Interviewer: A tryptophan sits on a strand of this target, among leucines, a phenylalanine and a methionine. It belongs to a 3D domain-containing protein from Alicyclobacillus, and the binder is a nanobody, numbered sequentially along its chain.

The target sequence is MQKESDSSADLEPLGHFTVTAYALTVQSTGKSPGMPGFGITASGSHAHVGRTVAVDPTVIPIGSLIFIDLPGVGWRLAEDTGGAIKGHHIDLLLPSDSKALKFGIKHGVKVYTMSR

The starting nanobody is QVQLQESGGGLVQAGGSLRLSCAASGSISDLDFVGWYRQAPGKLRELVAAITSDGRTIYADSVKGRFTISRDNAKNTVYLQMNSLKAEDTAVYYCNAVTYEGGVFEQYWGQGTQVTVSS

Predicted structure:
């Protein structure tokens, strides 16, 4: 059986984005551990620090693999949404509210998508 | 599973050149993205350059015009040619590869090679 060669990828610029951060806490999500839906992304997957970001799906389709040109960030999977996450805005999942606060807001961040 | 092995690091004077190599255990044509990152002491790891399976490239603004990434599929190797080196380029340089197939995202990292630029 031939391996799927459609894994050849084009890296397409999506433009410049504002990047913020969130954590899986009541303060960030409105849900506590043990509540229905805690840790479940808009795609139905479990959220993972180091993988998951929230996006505006009209700009970045859910399921897109993107590269965020920020030190310490890099590749992320567009798995989630949020009411305040619209347009050229990405919300980066971090391990805690204090790390999310320390991250702050990054403007003018270059973002690329892997087209398939 | 992919294993990455960097080579070519070392000590070089400012203005000099080095060529880094990243050899992959599998075919590099099967990797969607191969690139170089660097991390200086006390800093976060940052992208330096990357190349896709079809040859498209990205460069950090700080290295554009000085660094060139290339690939040799026959040798399963990705190269980073670093010219006009500056003290600010001193860091551990890591090779990275990415696959994304059927919704499965994976990253692979080498162990790193030290580049030290003296003035």
């Amino acid at each position: 059986m031939q391996k799927e060669s459609d894994s050849s990828a084009d890296l397409e610029p999506l433009g410049h984005f504002t990047v913020t951060a969130y954590a899986l806490t009541v303060q960030s999500t409105g849900k506590s551990p043990g509540m229905p839906g805690f840790g479940i992304t808009a795609s139905g997957s479990h959220a993972h620090v180091g993988r998951t970001v929230a996006v505006d799906p009209t700009v970045i389709p859910i399921g897109s693999l993107i590269f965020i040109d920020l030190p310490g960030v890099g590749w992320r999977l567009a798995e989630d949404t949020g009411g305040a996450i619209k347009g050229h805005h990405i919300d980066l999942l971090l391990p805690s509210d204090s790390k999310a606060l320390k991250f702050g807001i990054k403007h003018g961040v270059k973002v690329y998508t892997m087209s398939r | 599973q992919v294993q990455l092995q960097e080579s070519g690091g070392g000590l070089v004077q400012a203005g000099g050149s080095l060529r880094l190599s990243c050899a992959a255990s599998g075919s590099i044509s099967d990797l969607d993205f191969v690139g170089w990152y660097r991390q200086a002491p006390g800093k976060l790891r940052e992208l330096v350059a990357a190349i896709t399976s079809d040859g498209r490239t990205i460069y950090a603004d700080s290295v554009k015009g000085r660094f060139t990434i290339s690939r040799d599929n026959a040798k399963n190797t990705v190269y980073l040619q670093m010219n006009s080196l500056k003290a600010e380029d001193t860091a551990v340089y890591y090779c990275n590869a990415v696959t994304y197939e059927g919704g499965v995202f994976e990253q692979y990292w080498g162990q790193g090679t030290q580049v030290t630029v003296s003035s």

How does it sit?

Designer: All structures and outcomes here come from computation, not from experiment. The binder's Phe33 in CDR1 and Val98 and Phe105 in CDR3 lie against that tryptophan, the target's Trp75. Binder Asp32 forms a salt bridge with target Arg116, and the framework meets target Phe67, Pro71 and Gly72.

Interviewer: What does p.Phe33Asp/p.Asp54Glu/p.Tyr100Ser/p.Glu101Lys do?

Designer: Predicted binding is greatly reduced, and no reliable pose emerges. The binder's Phe33 had covered target Leu11, Trp75 and Met114, and its Tyr100 had covered Leu65 and Leu77. Small polar replacements probably suit those greasy surfaces badly, though no edit is isolated.

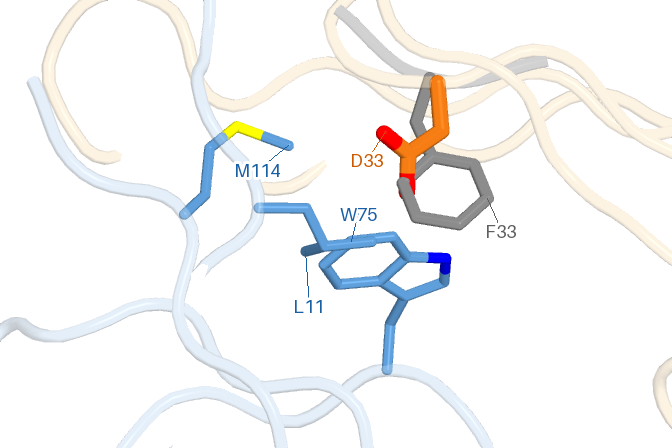
The edit p.Phe33Asp beside target Leu11, Trp75 and Met114, with the old side chain gray, the new one orange and the target's residues blue. Throughout, dashed lines are the polar contacts of just the one model drawn; the text goes by what most predictions agree on, which may be fewer bonds.

Interviewer: And p.Phe33Leu/p.Ile58Leu?

Designer: This is a far better predicted binder and becomes the best design so far. The pose shifts. Binder Leu33 keeps target Trp75 and Met114 but lets go of Leu11, while Leu58 in CDR2 adds target Phe67 to Leu11 and Tyr112. Leucine branches farther from the backbone than isoleucine, which may help it reach, but the pair shares the credit.

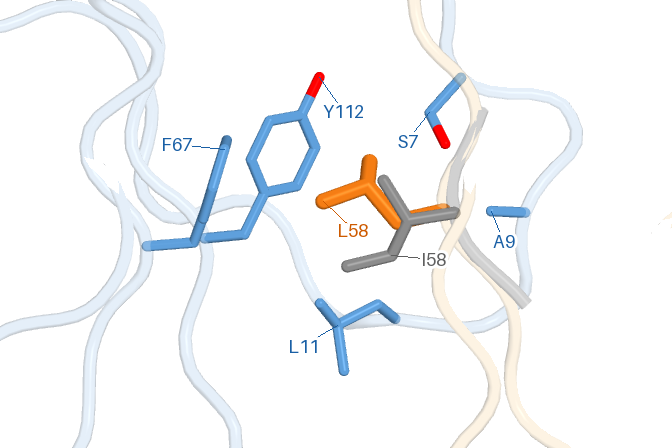
The edit p.Ile58Leu with target Leu11, Phe67 and Tyr112.

Interviewer: How does p.Leu58Ile/p.Tyr100Trp compare?

Designer: It is far inferior by the score and is dropped. In a shifted pose, binder Ile58 holds only target Leu11, which binder Arg56 no longer touches. The new Trp100 lies against target Gly63, Leu65, Leu77 and Arg116, but lacks tyrosine's hydrogen bond to the Gly63 backbone. Either edit could be responsible.

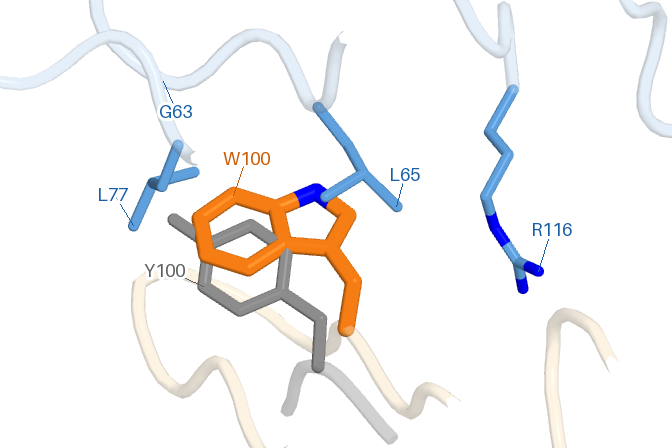
The edit p.Tyr100Trp with target Gly63, Leu65, Leu77 and Arg116.

Interviewer: What about p.Val98Phe/p.Phe105Trp, in CDR3?

Designer: That is predicted to bind more weakly, so it is set aside. Binder Phe98 makes fuller contact with target Leu65 and Trp75. But the pose moves, and binder Trp105 leaves Trp75 to take over the Gly63 hydrogen bond and the packing on Leu65 and Leu77, all of which binder Tyr100 loses. The larger rings seem to displace a useful neighbor.

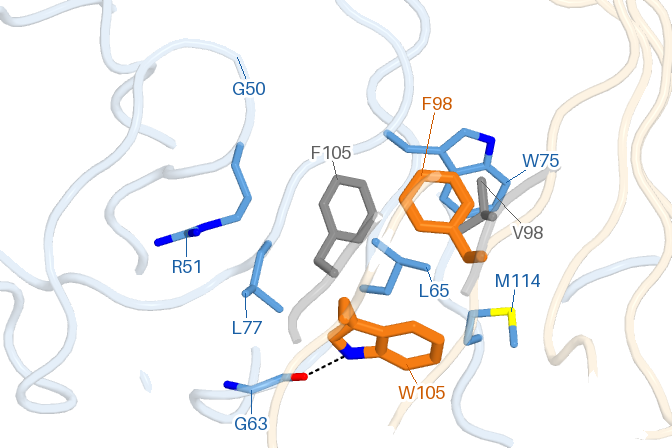
The edits p.Val98Phe/p.Phe105Trp with target Gly63, Leu65, Trp75 and Leu77.

Interviewer: What happens with p.Leu33Trp/p.Asn96Asp?

Designer: Predicted binding is improved, making this the best design so far. Binder Trp33 trades target Met114 for Phe67 and keeps Trp75, plausibly a good match of ring against rings. Binder Asp96 only grazes Trp75. As the pose adjusts, framework Tyr37 and Glu46 gain target Phe67 and Pro71. The improvement comes despite lost packing at binder positions 52, 58 and 105, and despite binder Lys64 approaching the similarly charged target Lys110.

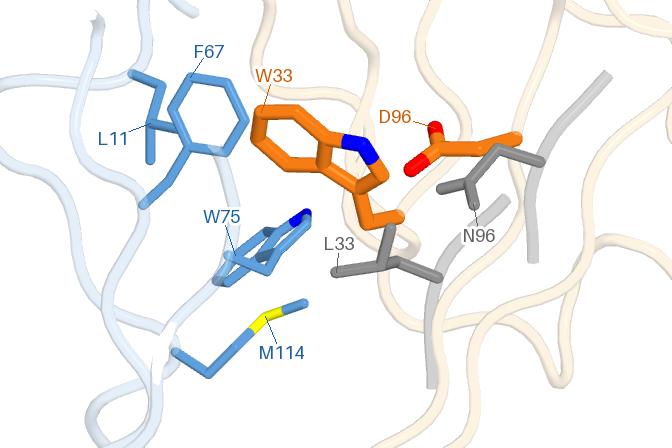
The edits p.Leu33Trp/p.Asn96Asp with target Phe67, Trp75 and Met114.

Interviewer: What of p.Leu58Val/p.Val98Tyr?

Designer: The pair is computed to be strongly unfavorable and is discarded, with no dependable pose. Valine may be too short to replace binder Leu58 on target Leu11 and Tyr112. Tyrosine may be too bulky where binder Val98 met Trp75 and Met114.

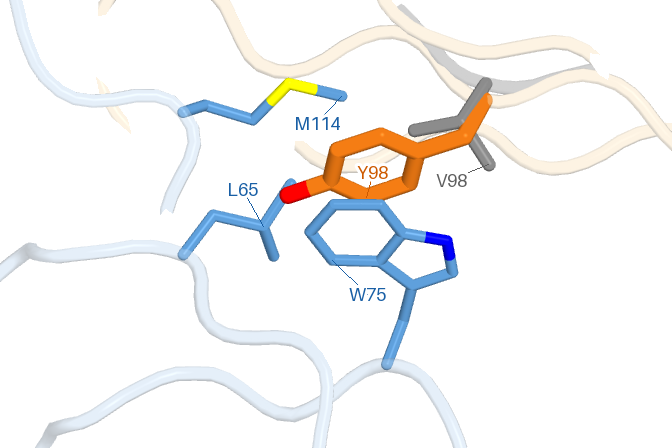
The edit p.Val98Tyr with target Leu65, Trp75 and Met114.

Interviewer: How does p.Thr52Leu/p.Asp54Ser/p.Arg56Asn/p.Tyr100Trp fare?

Designer: It is superior by the score and takes over as the best design so far. CDR2 resettles on the target's N-terminal stretch. Binder Leu52 covers target Ala9, Asp10 and Leu11, Ser53 and Ser54 hydrogen-bond to the Ala9 backbone, and Asn56 to Asp10, while binder Thr57 gives up its backbone bonds. Removing the binder's Asp54 may also ease the approach to the acidic Asp10.

Binder Trp100 loses the Gly63 bond but spans target Leu65, Leu77 and Met114, with its backbone bonded to Arg116. That same edit was part of a poorer design earlier, so its companions seem to matter.

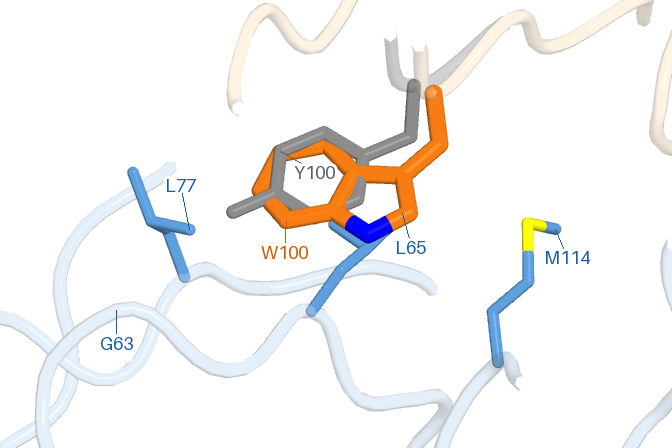
The edit p.Tyr100Trp with target Gly63, Leu65, Leu77 and Met114.

Interviewer: And p.Asp32Phe/p.Leu52Phe?

Designer: That gives a much poorer predicted binder, which is not kept. No trustworthy pose remains to inspect. Phenylalanine cannot reproduce the salt bridge from binder Asp32 to target Arg116, and a ring at binder position 52 may crowd target Ala9 through Leu11.

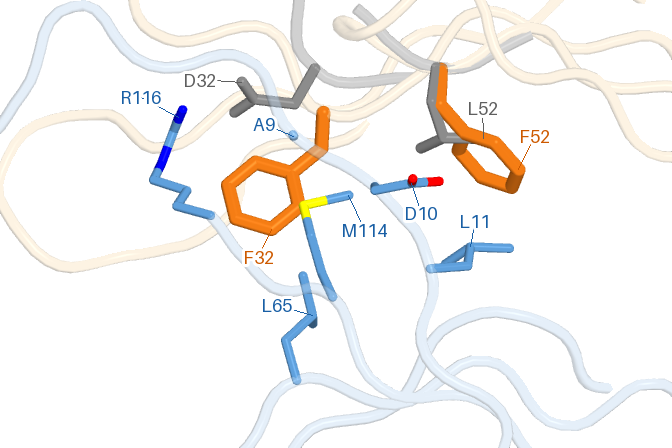
The edits p.Asp32Phe/p.Leu52Phe with target Ala9, Asp10, Leu11 and Arg116.

Interviewer: What comes of p.Ser53Gly/p.Asn56Gly?

Designer: Predicted binding is essentially unchanged, so the best design so far stands. Binder Gly53 bonds to target Ala9 backbone to backbone, which needs no side chain. Binder Gly56 loses the hydrogen bond to target Asp10, while Ser54 picks up target Ser8. The two removed side chains appear dispensable.

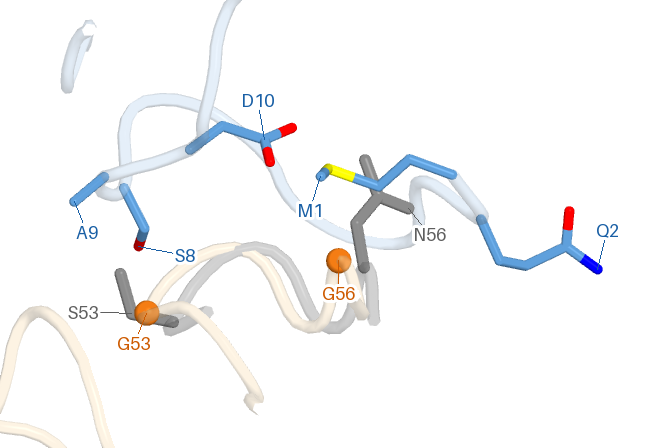
The edits p.Ser53Gly/p.Asn56Gly with target Ser8, Ala9 and Asp10.

Interviewer: How about p.Asp96Met/p.Val98Tyr?

Designer: By the score it is far inferior, so neither edit stays. Both enlarge binder side chains beside target Trp75, and the pose becomes uncertain. Each variant with phenylalanine or tyrosine at binder position 98 has fared worse, suggesting limited room, although each carries another edit.

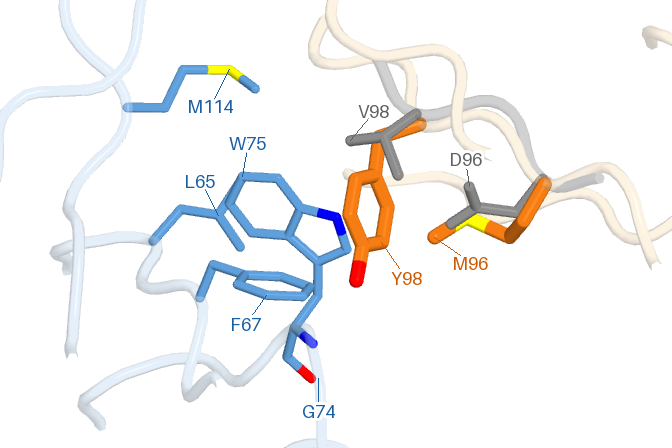
The edits p.Asp96Met/p.Val98Tyr with target Leu65, Phe67 and Trp75.

Interviewer: What does p.Trp33Arg/p.Ser54Met/p.Asp96Trp/p.Phe105Ile give?

Designer: It is predicted to bind far more weakly and is rejected, with no credible pose. Arginine brings a charge to where binder Trp33 lay on target Leu11, Phe67 and Trp75, and the binder's Phe105 ring leaves Leu65 and Trp75. Lost hydrophobic cover is a plausible cause, but so is the added bulk at binder positions 54 and 96.

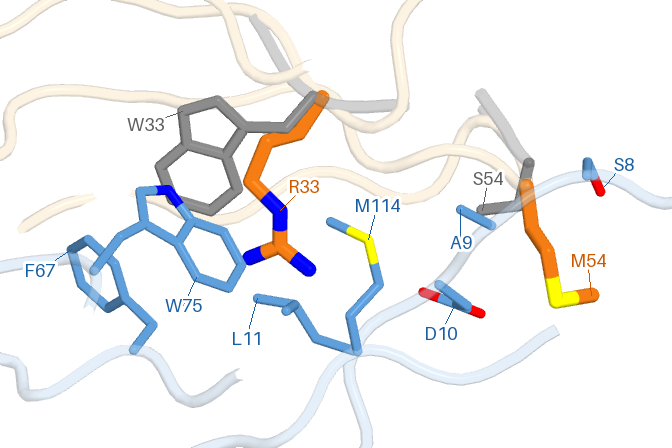
The edits p.Trp33Arg/p.Ser54Met with target Ala9, Asp10, Leu11, Phe67 and Trp75.

Interviewer: And p.Trp33Ala/p.Trp100Gln?

Designer: These are computed to be unfavorable and are not carried forward. In a shifted pose, binder Ala33 touches only target Trp75, and Gln100 only Leu65. The smaller side chains cover less nonpolar surface, which probably explains the decline.

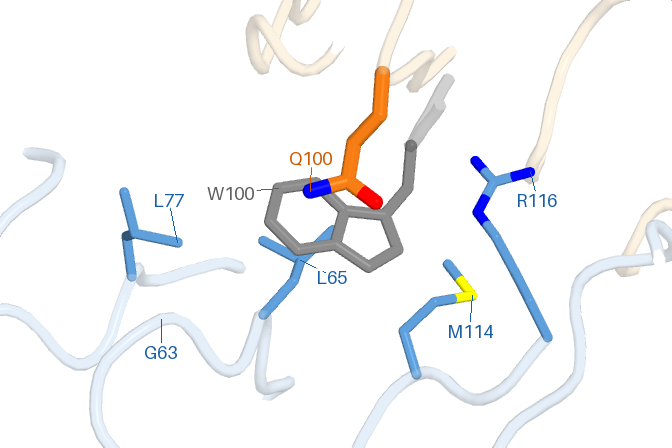
The edit p.Trp100Gln with target Leu65, Leu77, Met114 and Arg116.

Interviewer: Where does p.Trp100Tyr/p.Glu101Gln land?

Designer: It is about level by the score, leaving the best design so far in place. Binder Tyr100 gives up target Met114 but restores the Gly63 hydrogen bond, and binder Phe105 regains target Arg51. Binder Gln101 loses glutamate's salt bridge to target Arg116. These changes may offset one another, and either ring looks workable at 100.

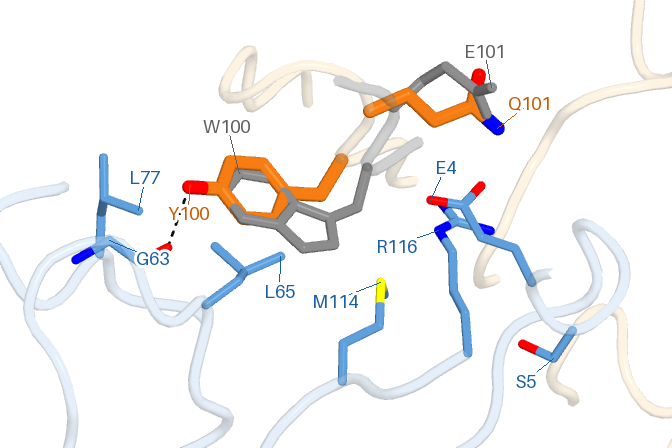
The edits p.Trp100Tyr/p.Glu101Gln with target Gly63, Leu65, Leu77, Met114 and Arg116.

Interviewer: What is the effect of p.Ser53Asp/p.Ser54Thr/p.Trp100Ile/p.Phe105Val?

Designer: Predicted binding is sharply reduced, and the variant is dropped. With no convincing pose, I can only infer that isoleucine and valine cover target Leu65, Trp75 and Leu77 less well than the binder's rings did. The CDR2 edits could also disturb the bonds to target Ala9.

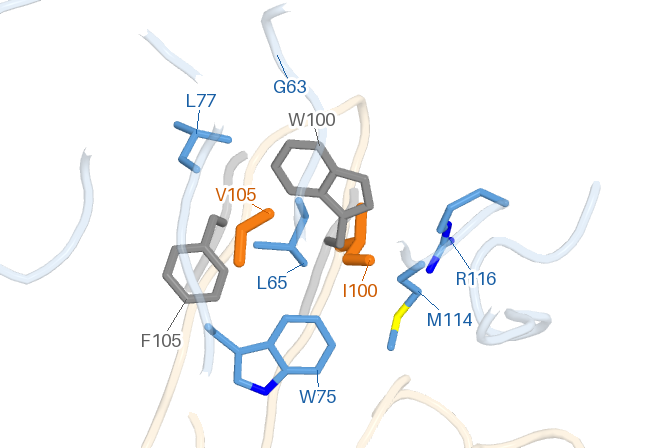
The edits p.Trp100Ile/p.Phe105Val with target Leu65, Trp75, Leu77 and Met114.

Interviewer: And p.Leu52Tyr/p.Leu58Met, in CDR2?

Designer: It is a far poorer predicted binder, without a settled pose, and is left behind. As with phenylalanine, a ring at binder position 52 may fit badly against target Asp10 and Leu11. Flexible methionine might also be a poor substitute for binder Leu58 on target Tyr112.

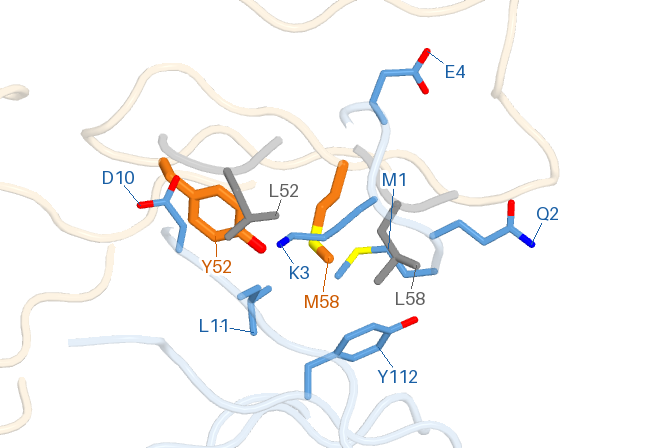
The edits p.Leu52Tyr/p.Leu58Met with target Asp10, Leu11 and Tyr112.

Interviewer: What about p.Asp32Glu/p.Leu58Ile?

Designer: This is predicted to bind more weakly and is not adopted. Binder Glu32 keeps aspartate's contacts, including the salt bridge to target Arg116, whereas binder Ile58 trades target Tyr112 for Leu11. That points toward position 58, without excluding a cost from the longer acid.

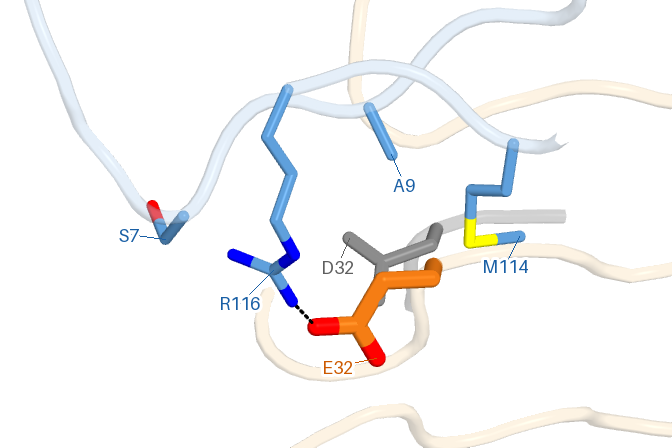
The edit p.Asp32Glu with target Ala9, Met114 and Arg116.

Interviewer: Which design is best overall?

Designer: The one from the seventh trial, a far better predicted binder than the start, with a confidently modelled interface. It carries p.Phe33Trp/p.Thr52Leu/p.Asp54Ser/p.Arg56Asn/p.Ile58Leu/p.Asn96Asp/p.Tyr100Trp.

Its sequence is QVQLQESGGGLVQAGGSLRLSCAASGSISDLDWVGWYRQAPGKLRELVAAILSSGNTLYADSVKGRFTISRDNAKNTVYLQMNSLKAEDTAVYYCDAVTWEGGVFEQYWGQGTQVTVSS

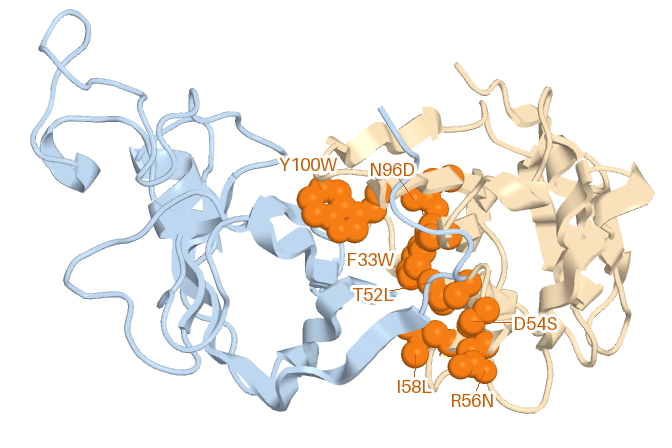
The whole final complex, with the target pale blue, the binder pale orange and side chains that differ from the start as orange spheres.

Interviewer: So what does this target want from a binder?

Designer: The predictions favor broad hydrophobic cover of its strands. That means tryptophan at binder position 33 over target Leu11, Phe67 and Trp75, tryptophan or tyrosine at 100 over Leu65 and Leu77, and Phe105 with a compact Val98 beside Trp75. In CDR2 they favor leucines at 52 and 58, facing target Leu11 and Tyr112, and a small Ser54 bonding to the Ala9 backbone. At the rim, binder Asp32 pairs with target Arg116, while binder positions 53, 56 and 101 look more forgiving.

They disfavor charged or tiny residues at binder position 33, loss of the rings at 100 and 105, rings at 52 or 98, and isoleucine, valine or methionine at 58. Every trial combines edits, so these preferences are inferences from groups of changes.